Target, the cell filamentation protein Fic from Corynebacterium (possibly one domain of it): MTPEQLLLVAREFCAQHKVTVTNFGALVAAASLSTAKMEGIAIHGNRVQAARAMRDLLVAYPALNAHNDAFATVCARVYMEIEDRLSLR

Starting antibody Fv: VH: QVQLVQSGAEVKKPGASVKVSCKASGYTFTDYYINWVRQATGQGLEWMGGMDPENGKTGYAQKFQGRVTMTTNTAISTAYMELSSLRSEDTAVYYCVREKIFKLGFLYLRAFDPWGQGTLVTVSS VL: QSVLTQPPSASGTPGQRVTISCSGSSSDYFDYGISWYQQLPGTAPKLLIYSDNQRPSGVPDRFSGSKSGTSASLAIGGLQSEDEADYYCAARDLEKAPGQVFGGGTRLTVL

A model of the two together, with the target as the first chain:
Amino acid sequence: MTPEQLLLVAREFCAQHKVTVTNFGALVAAASLSTAKMEGIAIHGNRVQAARAMRDLLVAYPALNAHNDAFATVCARVYMEIEDRLSLR
Amino acid sequence: QVQLVQSGAEVKKPGASVKVSCKASGYTFTDYYINWVRQATGQGLEWMGGMDPENGKTGYAQKFQGRVTMTTNTAISTAYMELSSLRSEDTAVYYCVREKIFKLGFLYLRAFDPWGQGTLVTVSS
Amino acid sequence: QSVLTQPPSASGTPGQRVTISCSGSSSDYFDYGISWYQQLPGTAPKLLIYSDNQRPSGVPDRFSGSKSGTSASLAIGGLQSEDEADYYCAARDLEKAPGQVFGGGTRLTVL
Repeated sequence: MTPEQLLLVAREFCAQHKVTVTNFGALVAAASLSTAKMEGIAIHGNRVQAARAMRDLLVAYPALNAHNDAFATVCARVYMEIEDRLSLR
Repeated sequence: QVQLVQSGAEVKKPGASVKVSCKASGYTFTDYYINWVRQATGQGLEWMGGMDPENGKTGYAQKFQGRVTMTTNTAISTAYMELSSLRSEDTAVYYCVREKIFKLGFLYLRAFDPWGQGTLVTVSS
Repeated sequence: QSVLTQPPSASGTPGQRVTISCSGSSSDYFDYGISWYQQLPGTAPKLLIYSDNQRPSGVPDRFSGSKSGTSASLAIGGLQSEDEADYYCAARDLEKAPGQVFGGGTRLTVL
């Protein structure tokens, strides 16, 4: 998931729940974690671990002024939808 | 009315192949994935694989990898599932099913709707 | 063995409320949406519930879904004789292939 994709998710979530982004660094960190082929390690079959890691990051390091647990859940679900489309091969 | 209509029952011998067809109507065929699920008599549901009809990409359950082939003919809105090297354990009802997308904001939620009527494949020696 | 576990049977009388449980081998199965399917005798499965608690158009509101921790539940209120069927929970396959995993099914008998 790219930072641009995550920002779009954040915009829609914020409009729907009437909240604001207070920490854009958390969004960048979560997006970076979700695509972390860190040190060239591709985590095949670990898309669930990546989704969980991104969710846990956004809970611990909030991006919004409220509703961060719900936001983290939505982001993890969007990540899984993106990953499952890419893995249909 | 969205509808999936499958080909008729088949009787096969061990070692043969079977090809089941699934004709879609009432929606744009290439907009939704097609999946195949089987059910042995008195047993539960088992996912076999899925396909994106727009680009022909497939994903098969590991159990069926190497024995199953899923194809489409988009001109007639029809999906096909072929299972080779049949065994008696392959006796089951085979369903095609559309993976419907339910949109909630950016979230695309997926579930199986509708299902075809099923095709009984009997493998007997 | 199924990674989603359901009781093999359930029963109730007309007018009662019945619940059918679904538990997972891992709590992760409940993070990405649980669906419920009804299979009437001799017919194909039909979608009852998607994304934990959402009813598609045409499903009566006496069918409801809920999720709590490591389990999900289908509730059927105002039980009717035509509700006698097999019920399956389903979740996203968390292994390598995209797809669904199904519970073992629950046979509901209306007495």

The site was mostly helical and ended in a loop at Leu88 and Arg89. It mixed basic residues (Arg47, Arg52, Arg55, Arg77, Arg85), acidic ones (Glu12, Glu81, Asp84) and nonpolar ones (Val48, Val74, Met80). All structures and binding effects here were computed, and none were measured.

Antibody residues are marked heavy or light and numbered sequentially along each chain; unmarked residues are the target's. Each mutant was built on, and compared with, the best design so far, called the reference.

## Mutant 1: light 98

When light Pro98 was swapped to Asn, predicted affinity decreased. The proline, in CDR-L3, had rested against Asp84, Ser87 and Leu88, and the mutant could not be placed reliably. Asn may have cost both nonpolar contact and loop rigidity.

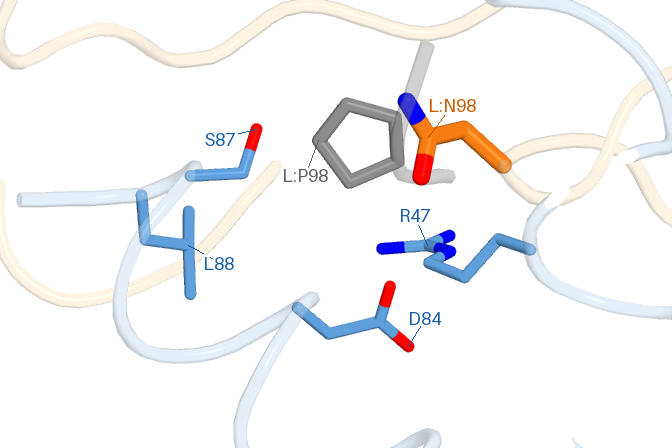
Light Pro98 to Asn near Asp84, Ser87 and Leu88, with the old side chain gray, the new one orange and target residues blue. In every panel, a dashed line is a polar contact in that particular model; the text counts only contacts that most of the models share.

## Mutant 2: light 32

With light Tyr32 to Leu, the modelled complex seemed more loosely bound. The CDR-L1 ring had lain against Ala51, Ala76, Arg77 and Met80. No dependable pose emerged, but the smaller Leu plausibly covered less of that patch.

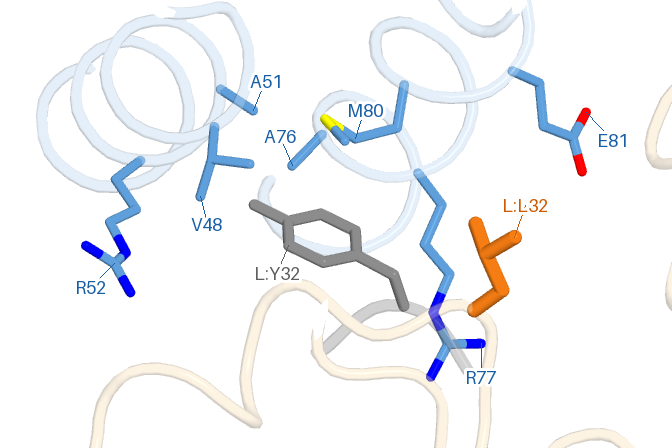
Light Tyr32 to Leu beside Ala51, Ala76, Arg77 and Met80.

## Mutant 3: heavy 105

After heavy Gly105 to Tyr, the Fv was predicted to bind more loosely. The glycine had only grazed Glu12, and the mutant's placement was uncertain. CDR-H3 may have needed glycine's flexibility or lacked room for a ring.

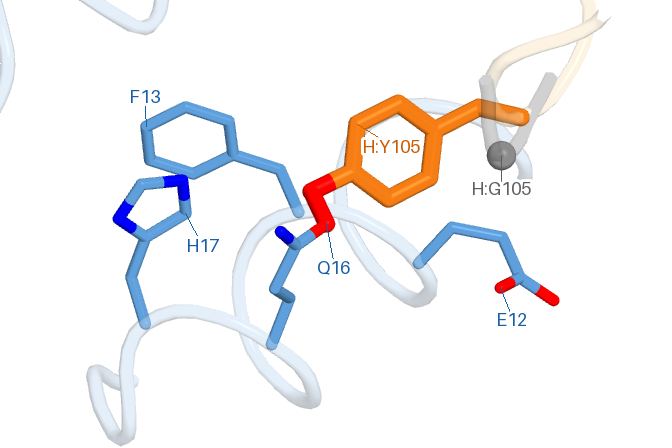
Heavy Gly105 to Tyr near Glu12, Phe13, Gln16 and His17.

## Mutant 4: heavy 102 and 107

Where heavy Phe102 to Leu and heavy Leu107 to Ile were made, computed affinity climbed, and this became the reference. Neither residue at heavy 102 held a steady target contact. Heavy Leu107 had brushed Val74, Arg77 and Val78, whereas Ile settled onto Val74, suggesting a better nonpolar fit, though neither swap was tested alone. Elsewhere, heavy Tyr33 reached Arg85, light Pro98 left Ser87, and heavy Glu99 came near the like-charged Glu81.

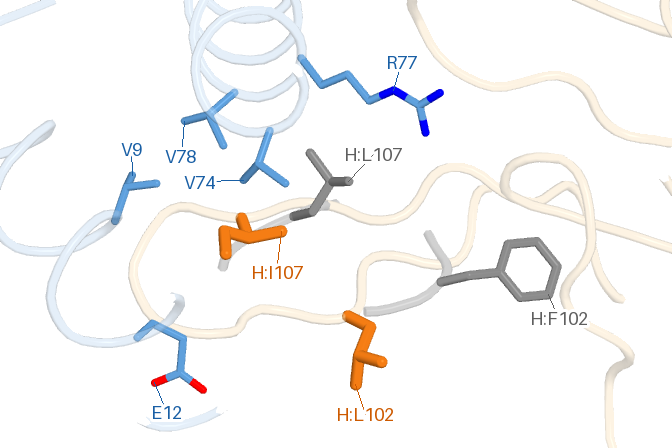
Heavy Leu107 to Ile and heavy Phe102 to Leu, with Val74, Arg77 and Val78.

## Mutant 5: heavy 106 and light 33

Relative to the reference, heavy Phe106 to Glu with light Gly33 to Arg made a far poorer predicted binder. The Phe had lightly touched Gln5, Leu8, Val9 and Val78, and the Gly had skimmed Arg77. No reliable pose was found. Either charge could have been misplaced: Glu on a largely nonpolar patch, or Arg beside another arginine.

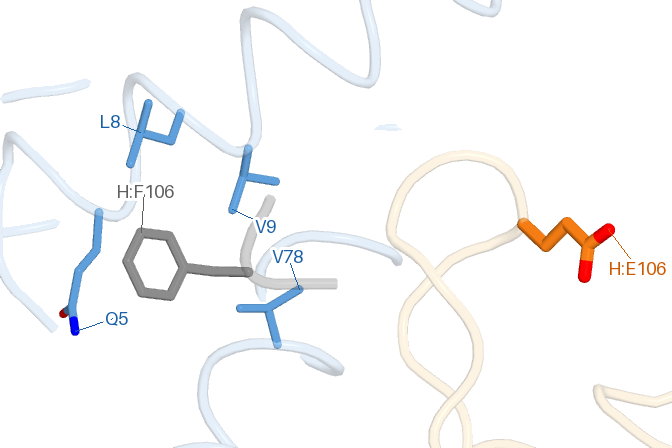
Heavy Phe106 to Glu, laid onto the earlier design's pose, with Gln5, Leu8, Val9 and Val78.

## Mutant 6: heavy 33 and light 94

On swapping heavy Tyr33 to Lys and light Leu94 to Phe, expected affinity fell sharply. The Tyr had leaned on Arg85 and Leu88; the Leu had covered Val48 and hydrogen-bonded to Arg47 through its backbone. The mutant's binding mode was unresolved. Lys may have repelled Arg85, or Phe may have crowded Val48.

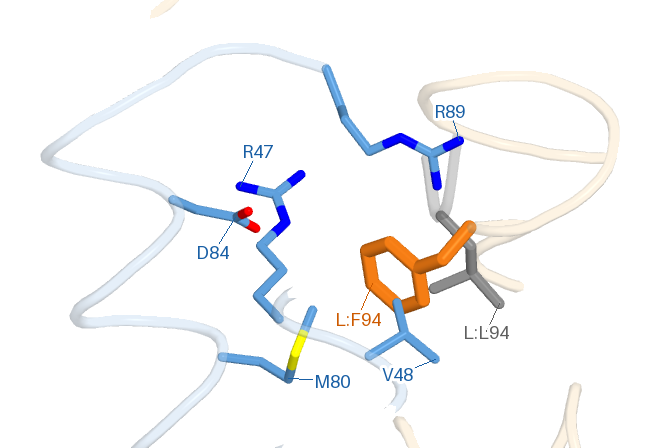
Light Leu94 to Phe near Arg47 and Val48.

## Mutant 7: light 96

With light Lys96 to Glu, the predicted complex seemed more tightly bound, and the swap was kept. Both side chains made only glancing contact with Arg47. No salt bridge appeared, so the gain probably came from longer-range attraction replacing repulsion.

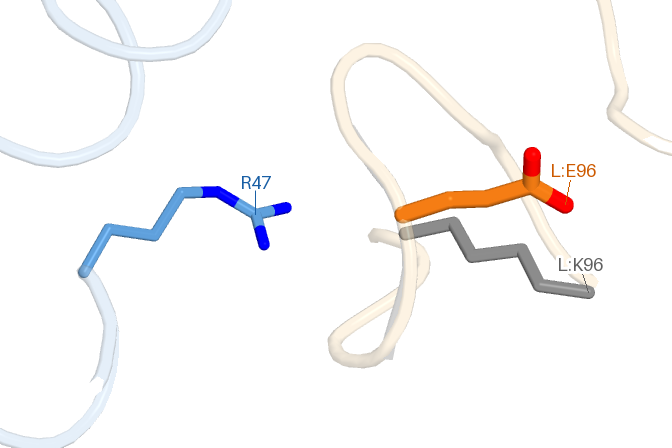
Light Lys96 to Glu beside Arg47.

## Mutant 8: heavy 108 and light 97

After heavy Tyr108 to Phe and light Ala97 to Tyr, modelled binding was much looser. Heavy 108 kept Glu81 but traded Arg85 for Val78, while light 97 added Asp84 and Ser87 to its Arg47 contact. The contacts did not explain the drop, though the lost hydroxyl or the added bulk may have mattered.

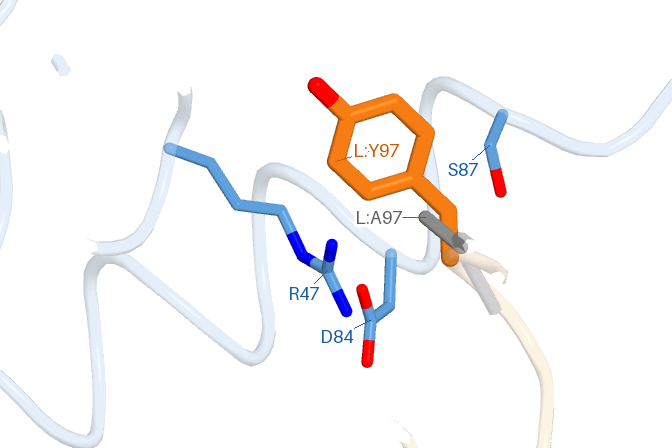
Light Ala97 to Tyr among Arg47, Asp84 and Ser87.

## Mutant 9: light 92

Where light Arg92 to Asn was made, predicted affinity dropped steeply. This CDR-L3 arginine had lain along Met80 and formed salt bridges with Glu81 and Asp84. The mutant had no trustworthy pose; short, neutral Asn presumably supplied neither the reach nor the charge.

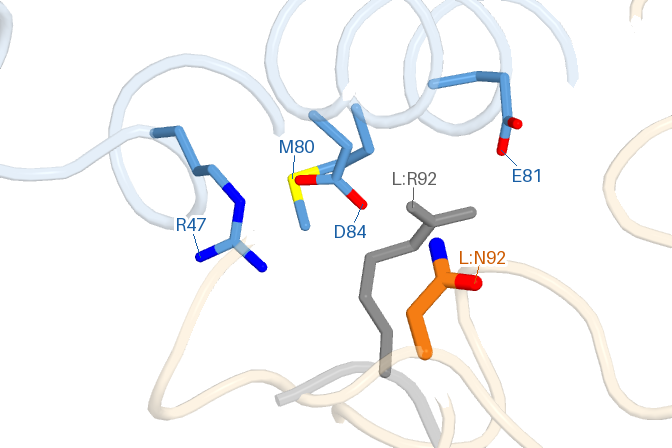
Light Arg92 to Asn facing Met80, Glu81 and Asp84.

## Mutant 10: heavy 58 and light 52

Against the reference, heavy Thr58 to Glu with light Asp52 to Trp gave a much poorer binder in the prediction. Heavy 58 lost its backbone-to-backbone hydrogen bond with Arg89 and merely grazed Leu88. The Trp lay against Arg77, where the Asp had formed a salt bridge. Either lost polar link could have contributed.

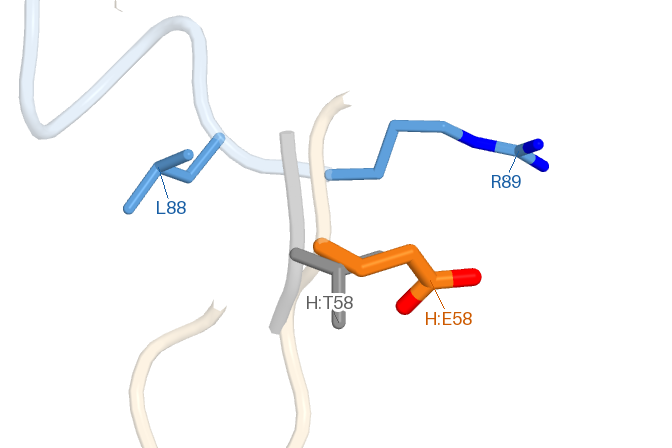
Heavy Thr58 to Glu near Leu88 and Arg89.

## Mutant 11: light 32 and 94

When light Tyr32 to Ala was combined with light Leu94 to Arg, computed affinity decreased greatly, and no pose was convincing. Ala probably left much of the Ala51, Ala76, Arg77 and Met80 patch uncovered. The new Arg would have put a positive charge near Arg47, where Leu had covered Val48.

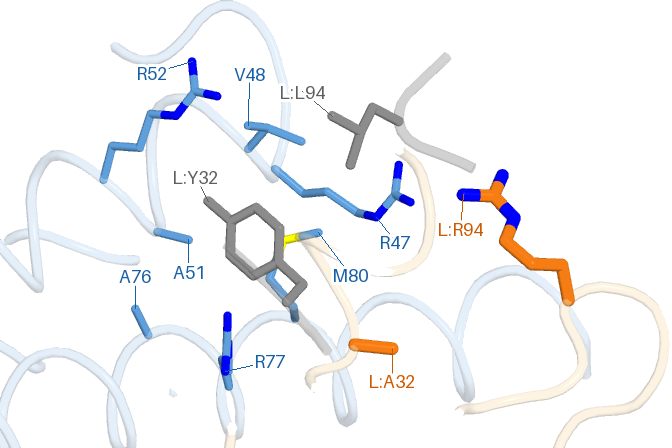
Light Tyr32 to Ala and light Leu94 to Arg, with Arg47, Val48, Arg77 and Met80.

## Mutant 12: heavy 59

With heavy Gly59 to Ile, the modelled complex seemed far more loosely bound. Ile pressed on Leu88, which Gly had scarcely reached, and heavy Tyr33 and heavy Lys57 gained hydrogen bonds to the backbones of Arg85 and Ser87, respectively. However, heavy Thr58 lost its backbone bond to Arg89, suggesting that the bulk displaced the target's tail from CDR-H2.

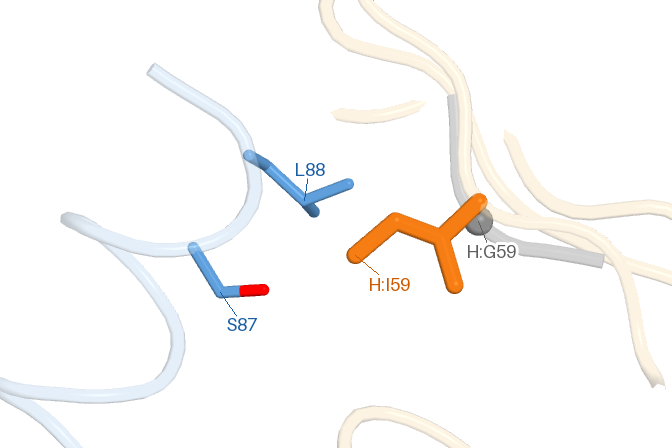
Heavy Gly59 to Ile near Ser87 and Leu88, with the old binder laid onto the new pose.

## Mutant 13: heavy 99 and light 32

After heavy Glu99 to Gly and light Tyr32 to Leu, the Fv was predicted to bind more tightly, and it became the reference. Gly removed the negative charge near Glu81 and made no steady contact, while Leu kept only Met80 from the tyrosine's patch. Heavy Asp52 and heavy Glu54 gained salt bridges to Arg85, and heavy Lys100 moved against Glu81. Light Arg92 lost its Glu81 bridge, heavy Tyr33 left Arg85, and heavy Phe106 stopped packing against Glu12.

The Leu swap alone had been unfavorable in mutant 2, so relief of repulsion at Glu81 was the likelier benefit. The Gly swap was never isolated, however, and the background had changed.

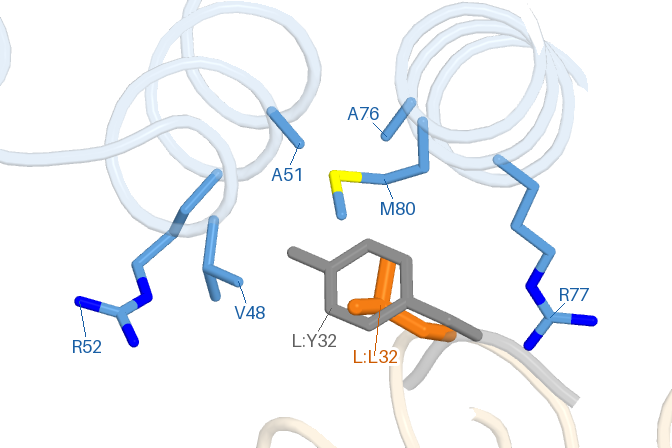
Light Tyr32 to Leu beside Ala51, Ala76, Arg77 and Met80.

## Mutant 14: light 52

Where light Asp52 to Tyr was made, expected affinity slipped. The CDR-L2 salt bridge to Arg77 disappeared, and Tyr found no steady partner. Light Glu95 also lost its backbone bond to Arg47. New packing by heavy Tyr33 and light Pro98 apparently did not compensate.

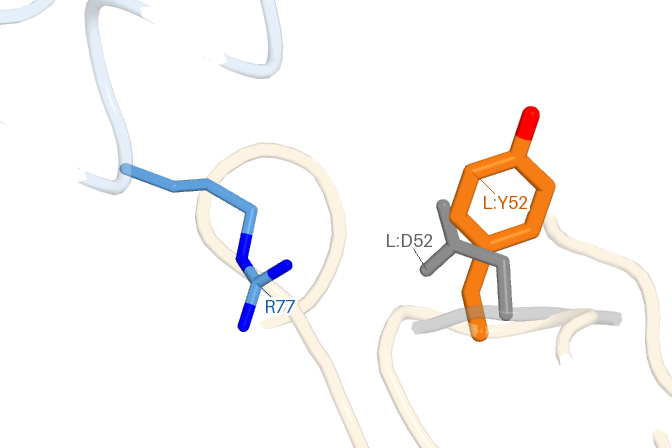
Light Asp52 to Tyr near Arg77.

## Mutant 15: light 52 and 92

Relative to the reference, light Asp52 to Glu with light Arg92 to Leu made a far weaker predicted binder. Glu kept the charge but hardly reached Arg77, which also lost its bond to the light Asp31 backbone. Leu gave up the Asp84 salt bridge and only brushed Arg47 and Met80. Heavy Lys100 picked up Asp84, but that seemingly could not offset the two broken bridges.

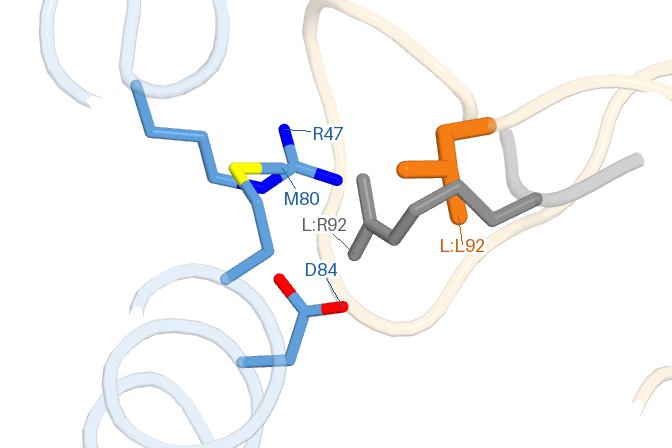
Light Arg92 to Leu with Arg47, Met80 and Asp84.

## Mutant 16: heavy 52 and 57

On swapping heavy Asp52 to Glu and heavy Lys57 to Tyr, predicted affinity decreased markedly. In CDR-H2, the Asp had paired with Arg85 and the Lys had lain along Leu88 and Arg89. The mutant could not be positioned with confidence; either larger side chain may have fitted poorly.

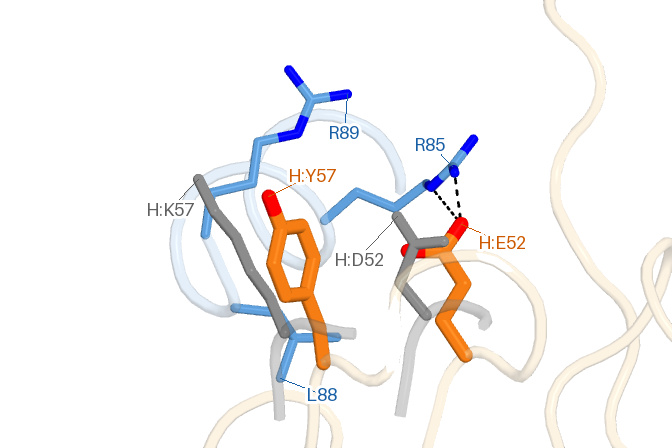
Heavy Lys57 to Tyr and heavy Asp52 to Glu, with Arg85, Leu88 and Arg89.

## Mutant 17: heavy 106 and light 97

With heavy Phe106 to Arg and light Ala97 to Lys, the computed complex seemed more loosely bound. Heavy 106 lost its backbone hydrogen bond to Glu12 and formed no salt bridge instead. Light 97 left Asp84 for Ser87 and Arg47, which probably repelled the Lys. Light Glu95 also lost its backbone bond to Arg47.

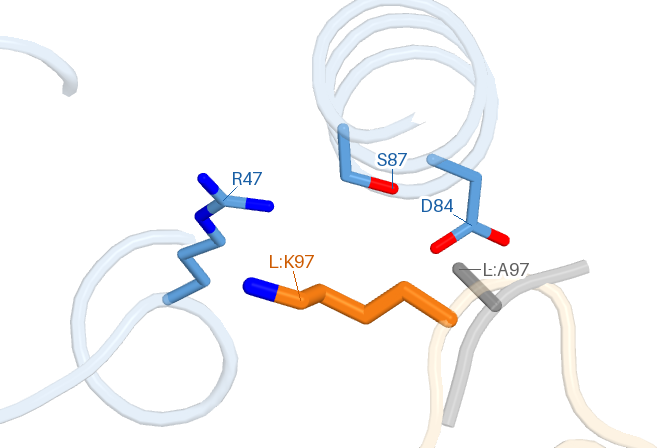
Light Ala97 to Lys among Arg47, Asp84 and Ser87.

## Final design

Mutant 13 was the best overall, with a confidently modelled interface and far better predicted binding than the start. It carried heavy Glu99 to Gly, heavy Phe102 to Leu, heavy Leu107 to Ile, light Tyr32 to Leu and light Lys96 to Glu.

Final sequence: VH: QVQLVQSGAEVKKPGASVKVSCKASGYTFTDYYINWVRQATGQGLEWMGGMDPENGKTGYAQKFQGRVTMTTNTAISTAYMELSSLRSEDTAVYYCVRGKILKLGFIYLRAFDPWGQGTLVTVSS VL: QSVLTQPPSASGTPGQRVTISCSGSSSDYFDLGISWYQQLPGTAPKLLIYSDNQRPSGVPDRFSGSKSGTSASLAIGGLQSEDEADYYCAARDLEEAPGQVFGGGTRLTVL

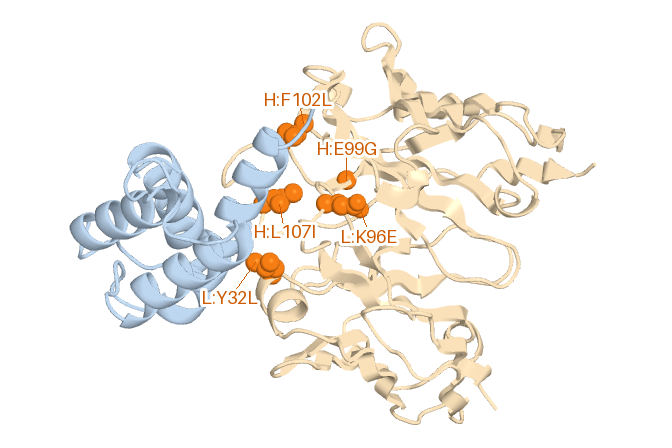
The final complex, with the target pale blue, the binder pale orange and side chains that differ from the start as orange spheres.

## What the target wanted

The predictions favored acids facing the target's arginines: light Asp28 at Arg52, light Asp31 at Arg55, light Asp52 at Arg77, heavy Asp52 and heavy Glu54 at Arg85, and light Glu96 near Arg47. Length seemed to matter too, since Glu did not reproduce the light Asp52 bridge. The acidic patch suited long basic side chains, with light Arg92 at Asp84 and heavy Lys100 at Glu81.

Nonpolar contact came from light Leu94 on Val48, light Leu32 on Met80, heavy Leu104 on Ile82, heavy Tyr108 on Val74, and heavy Tyr33 and heavy Lys57 on Leu88. Heavy Thr58 and heavy Phe106 added backbone hydrogen bonds to Arg89 and Glu12.

The predictions argued against large side chains at heavy Gly59 or heavy Gly105 and against replacing light Asp52, light Arg92 or light Pro98. Less directly, they disfavored extra positive charge near Arg47 and an acid beside Glu81.